# Substitutions in a minibinder against a MerR family regulator

The binder covered a mixed surface of helices and loops, where hydrophobic side chains lay among charged and polar ones. That surface belonged to a MerR family helix-turn-helix transcriptional regulator from Geotalea that contains a PTSIIA domain. All structures and binding effects described here were computed, not measured.

Target sequence: MLLTVSQAAKLLHVPEKTVLRWIKKDQISACTVNEEYRLNRVDLLELATEQRLNLSPEIFAEPEEPDIHLPHLSQVLKAGGTHHDIQGKTKDEVLKNIISLLKFPPQADRDYILQVLMAREALGTTAIGDGIAIPHVRNPILLHVNAAMITLCFLTNPIDFKAIDNKPVDTIFLLISPTVKVHLHLLSKLAYILRDQRFKAVLQRQGPQSEIIAAVKLIEGELAGGNAR

Starting minibinder, 79 residues: MSRKFIQAIVKIQDELLDEVEREVAAGRDLAEFEERIREELRSRFRAVSEDEDPEEIDRLVEDFIRSVRRLAREIREDR

The two are predicted to dock like this:
């Protein structure tokens, strides 16, 4: 959840003055708790990804508290599937077509989920550059789902997502999460893995699900095992 | 329900969830303000409604209250 200015500055490797400048220029939303700024971690990760800032390894690390219920990124990508040749001429058509492929529990409302995703897109792009978007909601608790999934979609026709780099999007990772903790975990891990050249190569060739999952398992294993040794 | 209505209520829901997170993080028990949140939500949903069924508005209000309760529980379990 909420971060202090000091915590945000540490995670992004920037001075606290830089974080305060972002707040004062409305580049990131902040609230006040006991006369101190608090920043939403999802909004912070979105800003960092958009500006291509170097991220602290702590953003991608598991919490120090043991929480064996946090899913592996490879399992979540397997659950959402990898889909080729997704049709649509607009962002709205593509998102509708992707949502139509998914299986939701009976208590979840497919049309409501689609509209919440579109409401988030109306606030600002979820495109992160290089033809990739990560559509998600701001508050996953609204979706009333019981399991996480990331649905990887390769589009037949690249579409305009209003990306900062002005590149059309041809690759979508639709993120559905049951809780804020799981959402932050998955978004952080996905953002990290998307910078890995081995994973980028599989995406550029629009590889099959088996290659996608194999690449994610390898990189995720290296992160968890401290393979940076 | 119309697309415009859902987009308007999602903004309201996001604002109220941010408030709930602040209040629970500051140590308030959800029971102290849940009813105010429910009444504010009902009033604001009705204010942005054009032709929405009142029963659907009430269902959305109660769905949101379930989301508030889940968020408050999640915040406490992380403490």
């Amino acid at each position: 959840m909420l971060l202090t200015v000091s915590q945000a500055a540490k995670l992004l490797h920037v001075p606290e003055k830089t974080v305060l400048r972002w707040i004062k220029k409305d580049q990131i939303s902040a609230c006040t708790v006991n006369e101190e700024y608090r920043l939403n971690r999802v909004d912070l990760l979105e800003l960092a990804t958009e500006q291509r800032l170097n991220l602290s390894p702590e953003i991608f690390a598991e919490p120090e508290e043991p929480d064996i219920h946090l899913p592996h990124l490879s399992q979540v990508l397997k659950a959402g599937g990898t889909h080729h040749d997704i049709q649509g001429k607009t962002k709205d058509e593509v998102l509708k077509n992707i949502i139509s492929l998914l299986k939701f529990p009976p208590q979840a409302d497919r049309d409501y989920i689609l509209q919440v995703l579109m409401a988030r897109e109306a606030l600002g792009t979820t495109a992160i550059g290089d033809g990739i978007a990560i559509p998600h909601v701001r508050n996953p608790i609204l979706l009333h789902v019981n399991a996480a999934m990331i649905t990887l979609c390769f589009l037949t026709n690249p579409i305009d997502f209003k990306a900062i780099d002005n590149k059309p999007v041809d690759t979508i990772f639709l993120l559905i999460s049951p809780t804020v903790k799981v959402h932050l975990h998955l978004l952080s891990k996905l953002a990290y893995i998307l910078r890995d050249q081995r994973f980028k190569a599989v995406l550029q060739r629009q590889g099959p699900q088996s290659e996608i999952i194999a690449a994610v398992k390898l990189i995720e294993g290296e992160l968890a095992g401290g393979n940076a040794r | 329900m119309s697309r415009k209505f859902i987009q308007a209520i999602v903004k309201i829901q996001d604002e109220l969830l941010d408030e709930v997170e602040r209040e629970v993080a500051a140590g308030r028990d959800l029971a102290e303000f849940e009813e105010r949140i429910r009444e504010e939500l009902r009033s604001r949903f009705r204010a942005v409604s054009e032709d929405e069924d009142p029963e659907e508005i009430d269902r959305l209000v109660e769905d949101f209250i379930r989301s508030v309760r889940r968020l408050a529980r999640e915040i406490r379990e992380d403490r």

The binder's first helix ran across target Tyr112, Gln115, Val116 and Ala119 toward Arg138 and Leu2. Its third helix met the target loops carrying Ile141, Leu142 and His144, and Thr179 to Lys181. Each mutant was made from, and compared with, the current lead, which at first was the starting design.

## 1. R3K/D14M

R3K/D14M left predicted affinity about the same. In the first helix, Lys3 kept arginine's charge but lost the salt bridge to target Asp92. Met14 lay against target Ala119, giving up the aspartate's contact with Arg138 and hydrogen bond to Asn139. The substitutions may have been individually harmless or may have offset each other, and neither was kept.

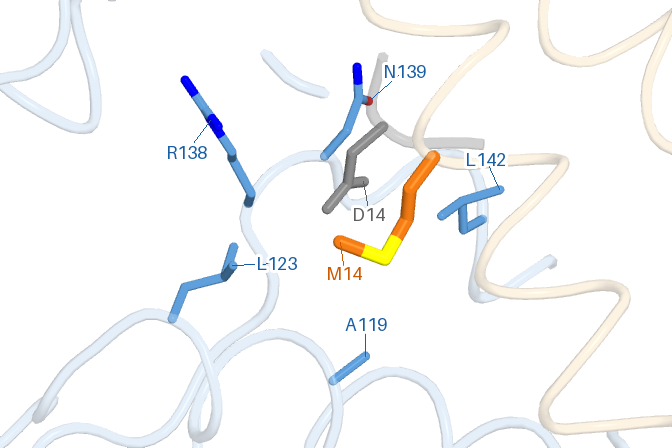
D14M near target Ala119, Arg138 and Asn139, with the old side chain in gray, the new one in orange and target residues in blue. Throughout, dashed lines are the polar contacts of just the one model drawn; the text counts only contacts that most of the models share.

## 2. S67A

S67A was predicted to be harmless. Ser67, in the third helix, had hydrogen-bonded to target His144 and the backbone of Ile141. Alanine lacks the hydroxyl but still rested on Ile141, suggesting that a compact fit mattered more than those bonds. The current lead was unchanged.

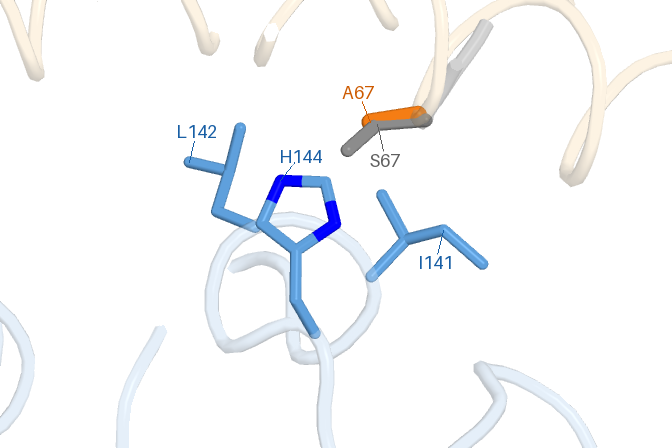
S67A beside target Ile141, Leu142 and His144.

## 3. R59N

The predicted effect of R59N was neutral. Arg59, in the third helix, had only grazed target Asp109, and asparagine made no lasting contact, so there was apparently little to lose. The substitution was not adopted.

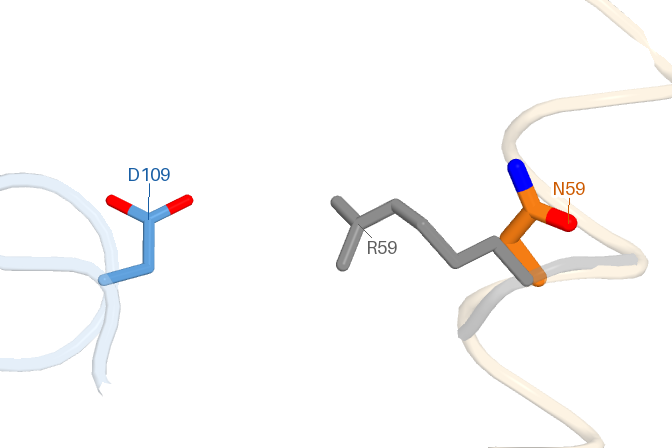
R59N with target Asp109.

## 4. D18Q/S67E

Predicted affinity was lower for D18Q/S67E. In the first helix, Gln18 still touched target Arg138 and gained a backbone hydrogen bond with Ser29, but the aspartate's salt bridge was gone. Glu67 exchanged serine's hydrogen bonds for one to the backbone of target Val180. The binder shifted, and its Leu17 left target Ile141 and Leu142. Either substitution could have been responsible, and both were dropped.

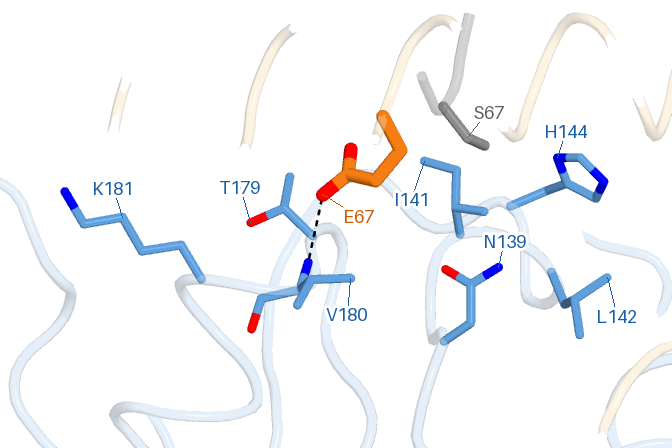
S67E among target Ile141, His144 and Val180.

## 5. R3M

R3M brought a predicted loss. Methionine settled against target Met118 and Ala119, whereas arginine had paired with Asp92 and leaned on Gln115. Since the earlier lysine mutant lost that salt bridge at no net cost, a positive charge here may have mattered more than the particular pairing. The current lead kept Arg3.

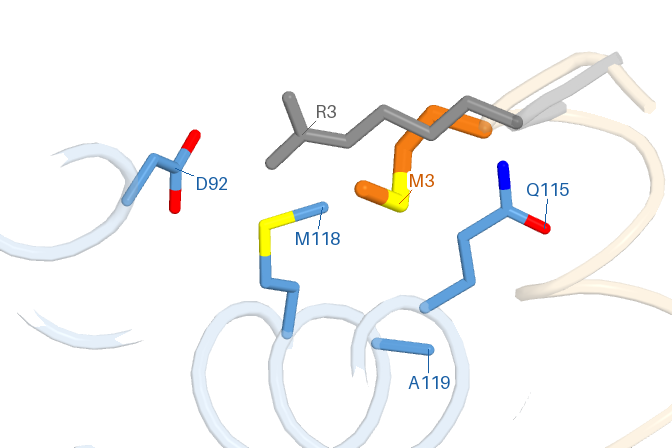
R3M with target Asp92, Gln115, Met118 and Ala119.

## 6. K11R/E21L

K11R/E21L was expected to reduce affinity. Of these first-helix residues, Lys11 had no stable target contact, while Glu21 touched target Leu2 and hydrogen-bonded to its backbone. A leucine side chain cannot make that bond, a plausible cause, but the substitutions were not separated and the mutant could not be placed reliably on the target. It was set aside.

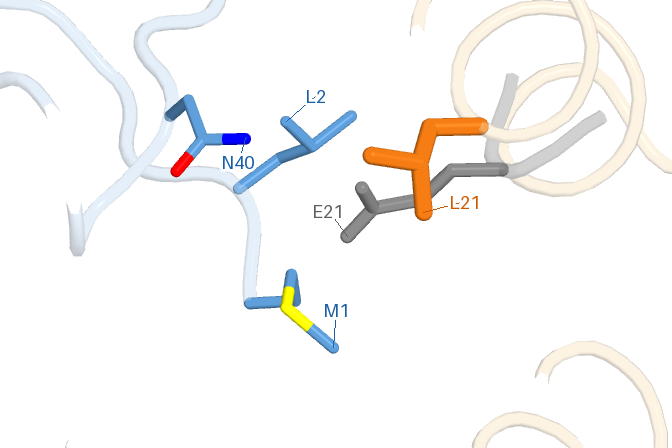
E21L near target Met1, Leu2 and Asn40.

## 7. D63V

D63V was predicted to be very harmful. Asp63, in the third helix, had made a backbone hydrogen bond with target His144. Valine branches close to the backbone and suits helices rather poorly, so it may have disturbed the local fit, but no dependable bound structure emerged to show this. It was not retained.

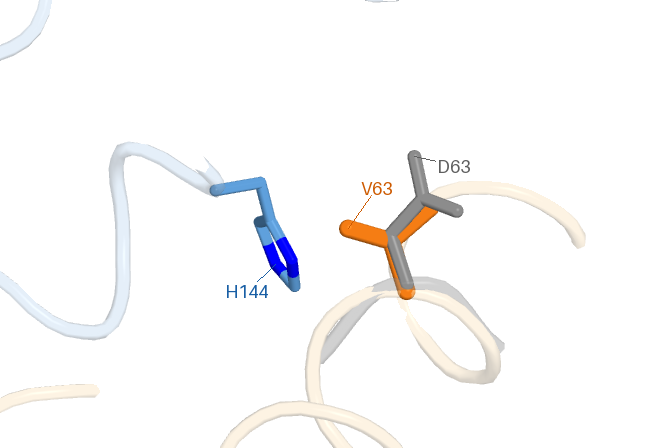
D63V beside target His144.

## 8. S67Q/D78P

The predicted effect of S67Q/D78P was negative. Gln67 lay on target Ile141 and His144 without serine's hydrogen bonds. At the end of the third helix, Pro78 lost the aspartate's salt bridge to target Lys181. Alanine had shown the bonds at binder position 67 to be dispensable, so added bulk there or the proline seemed the likelier cause. Neither was carried forward.

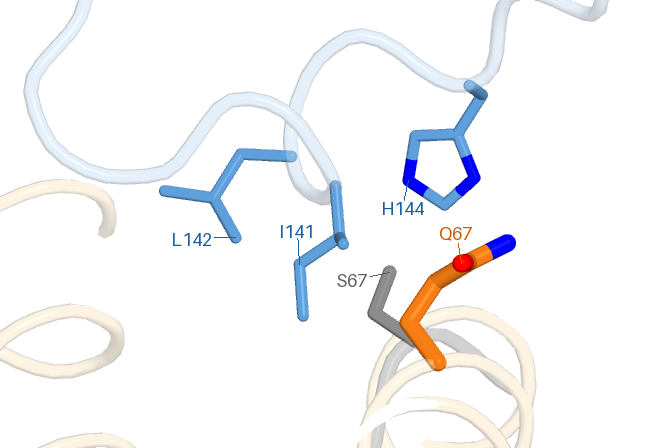
S67Q with target Ile141, Leu142 and His144.

## 9. R3N/E21P

R3N/E21P produced a large predicted loss. Asparagine removed the charge that had paired with target Asp92, and proline replaced the glutamate bonded to target Leu2. Proline lacks the backbone hydrogen that a helix needs and may have distorted the first helix, although the binding mode was uncertain and the blame could not be divided. The current lead stood.

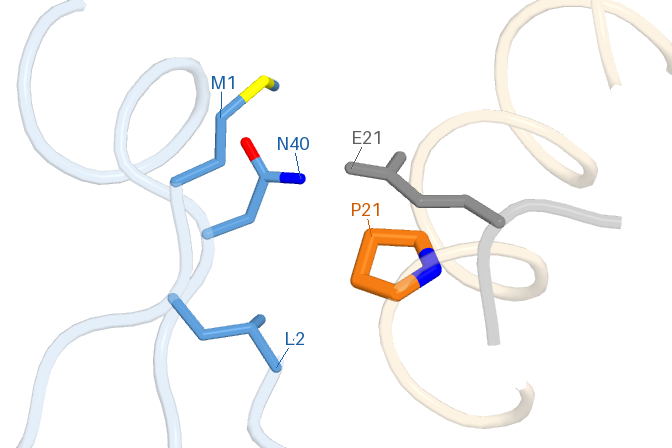
E21P near target Met1, Leu2 and Asn40.

## 10. D63Q/F64Y

With D63Q/F64Y, predicted affinity was lower. Gln63 reached target Tyr112 and His144 but lost the backbone hydrogen bond with the latter. Next to it, Tyr64 sat on target Leu142 as phenylalanine had. Its added hydroxyl may have suited that hydrophobic spot poorly, though its effect was not isolated. The pair was discarded.

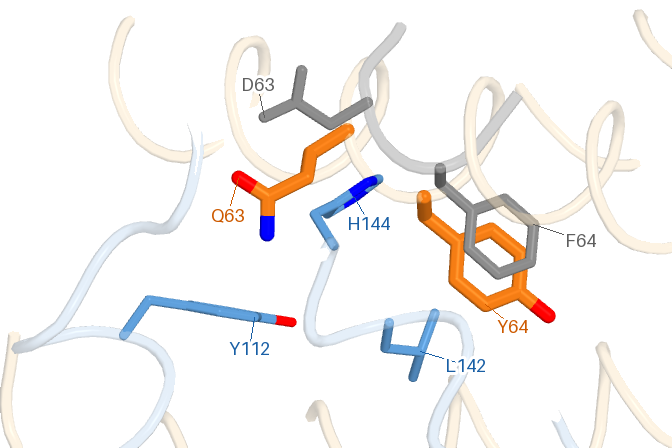
D63Q/F64Y against target Tyr112, Leu142 and His144.

## 11. R3W

R3W was predicted to be harmful. A bulky, neutral ring replaced the arginine that had met target Asp92 and Gln115, and its own contacts could not be established. The result fitted the idea that binder position 3 preferred a flexible, positive side chain. Arginine stayed.

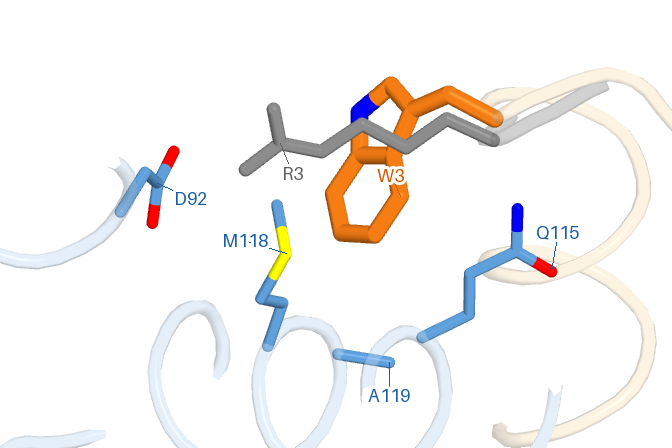
R3W with target Asp92, Gln115, Met118 and Ala119.

## 12. E74G

E74G was expected to reduce affinity. Glu74, in the third helix, had touched target Met1, Thr179 and Val180 and hydrogen-bonded to the backbone of Val180 and Lys181. Glycine kept none of this. A carboxylate is a good partner for exposed backbone amides, and glycine also tends to loosen helices, so both factors may have contributed. The current lead kept Glu74.

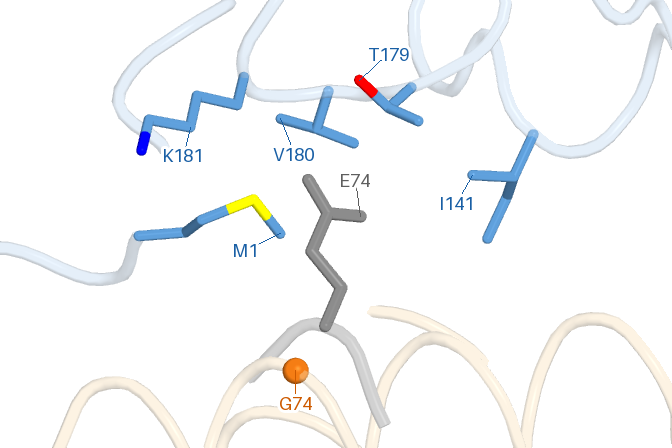
E74G near target Met1, Thr179, Val180 and Lys181.

## 13. D78W

Predicted affinity was much lower for D78W. Tryptophan could not reproduce the aspartate's salt bridge to target Lys181, and the mutant had no trustworthy placement. The proline-containing mutant had lost the same bridge at less cost, so bulk may have added to the penalty. The substitution was rejected.

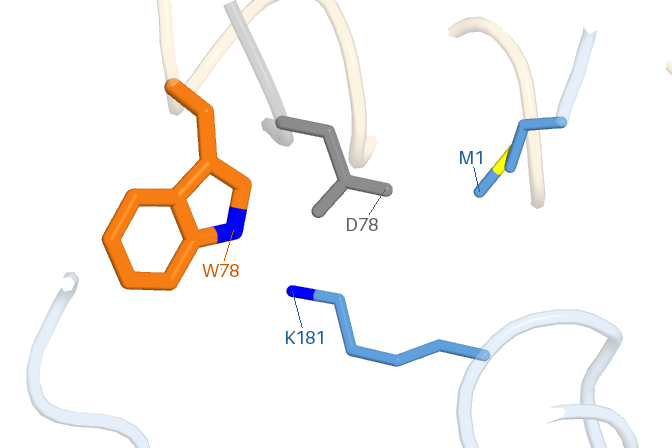
D78W laid onto the earlier design's pose, near target Met1 and Lys181.

## 14. Q13M/D63R

Q13M/D63R brought a predicted gain. In the first helix, Met13 gave up glutamine's hydrogen bond to target Tyr112 but stayed on Leu142, a fitting partner for a nonpolar chain. Arg63 kept the backbone hydrogen bond with target His144, lay against Tyr112 and His144, and formed a salt bridge with Asp109. Binder Leu60 also came into contact with target Tyr112.

Arginine offered a combination of reach and positive charge that aspartate, valine and glutamine lacked, but its share of the gain could not be separated from methionine's. This mutant became the current lead.

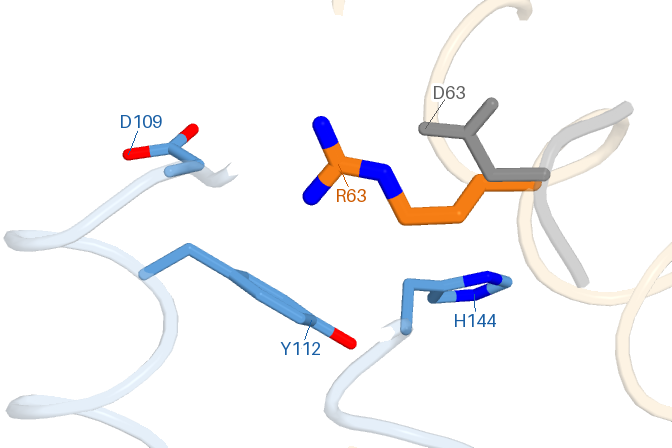
D63R with target Asp109, Tyr112 and His144.

## 15. L71P

The predicted effect of L71P was strongly negative. Leu71 had only brushed target Asn139, Ile141 and Val180, so lost contact alone seemed an unlikely explanation. Proline probably disrupted the third helix between binder Arg70 and Glu74, though the resulting complex was too uncertain to confirm it. Leucine was retained.

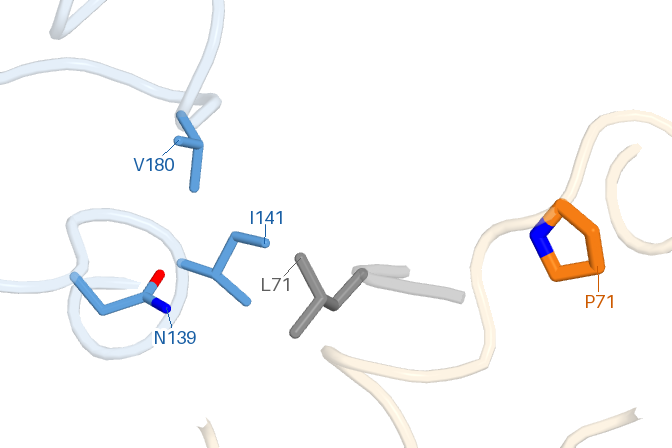
L71P laid onto the earlier design's pose, near target Asn139, Ile141 and Val180.

## 16. R22E

R22E was expected to enhance affinity greatly. Arg22, in the first helix, had rested on target Cys31 and Val33, whereas glutamate lay against Leu2. Binder Asp18 also reached target Leu2, binder Glu21 gained a salt bridge to target Arg41, and binder Arg70 hydrogen-bonded to the backbone of target Val145.

The charge reversal plausibly suited a patch bearing target Arg38, Arg41 and Arg138. The gain came even though binder Arg63 lost its bridge to target Asp109. The mutant, now carrying Q13M/R22E/D63R, became the current lead.

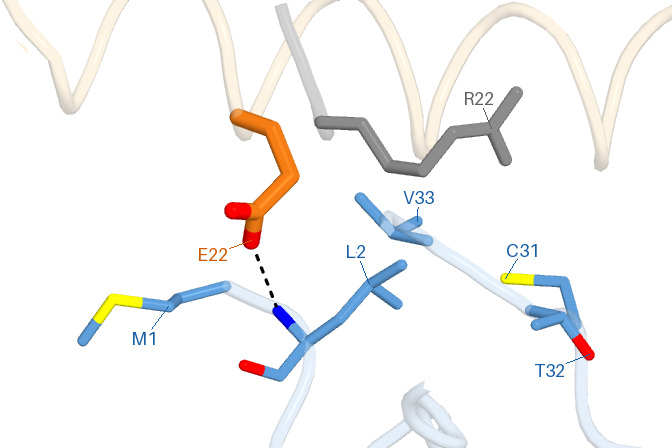
R22E among target Met1, Leu2, Cys31 and Val33.

## 17. L71Y

L71Y gave a large predicted loss. In the current lead, Leu71 sat on target Ile141, and tyrosine touched both Ile141 and Val180. Elsewhere, however, binder Gln7, Leu60 and Ser67 parted from target Ala122, Tyr112 and Leu142, respectively. The larger ring may have made its extra contact by unsettling the rest of the interface. It was not kept.

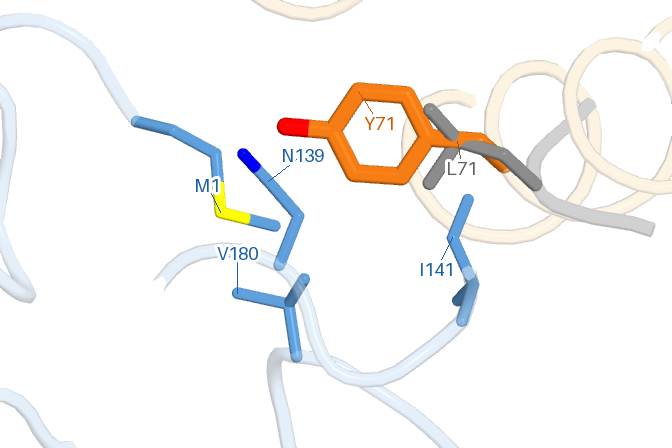
L71Y beside target Asn139, Ile141 and Val180.

## 18. I6M

I6M was predicted to be helpful. Both the old and new side chains lay against target Gln115 from the first helix, so the contacts did not explain the gain. Unbranched methionine may simply have suited the helix better. This mutant became the current lead.

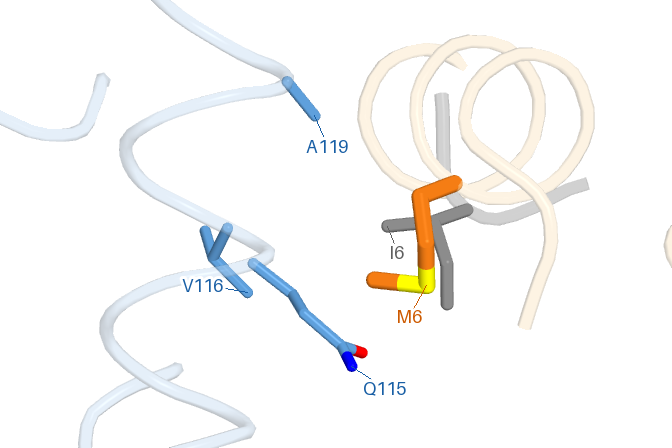
I6M with target Gln115, Val116 and Ala119.

## The final design and what the target favored

The best design carried I6M/Q13M/R22E/D63R, and its predicted affinity was much higher than that of the start.

Final sequence: MSRKFMQAIVKIMDELLDEVEEEVAAGRDLAEFEERIREELRSRFRAVSEDEDPEEIDRLVERFIRSVRRLAREIREDR

Its interface was modelled with confidence. Binder Asp18, Glu21 and Glu22 formed salt bridges with target Arg138, Arg41 and Arg38, respectively.

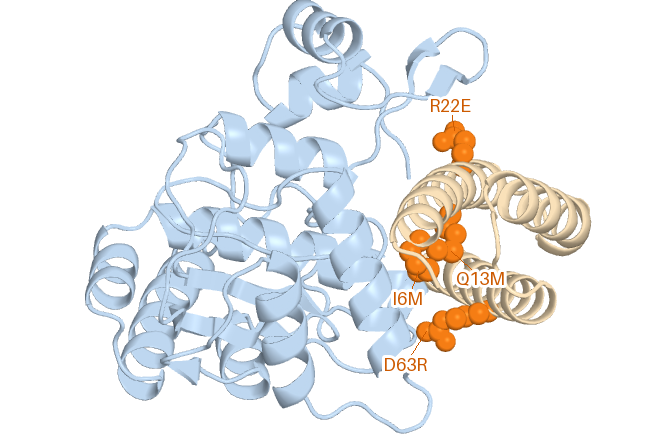
The final complex, with the target in pale blue, the binder in pale orange and side chains that differ from the start as orange spheres.

The predictions favored a hydrophobic center with matched charges around it. Binder Met13, Leu17, Phe64 and Leu71 covered target Ile141 and Leu142, while binder Met6 and Val10 lay along the target helix from Gln115 to Ala119. Acidic side chains at binder positions 18, 21 and 22 faced the target's arginines, with the clearest evidence at 22.

Elsewhere on the binder, the predictions favored a positive side chain at 3, a small one at 67, glutamate at 74 for the target's loop backbone, and aspartate at 78 near target Lys181. Arginine at 63, lying over target Tyr112 and His144, was favored together with methionine at 13. The predictions argued against proline in the binding helices, valine at 63, glycine at 74, and large aromatic rings at 3, 71 and 78.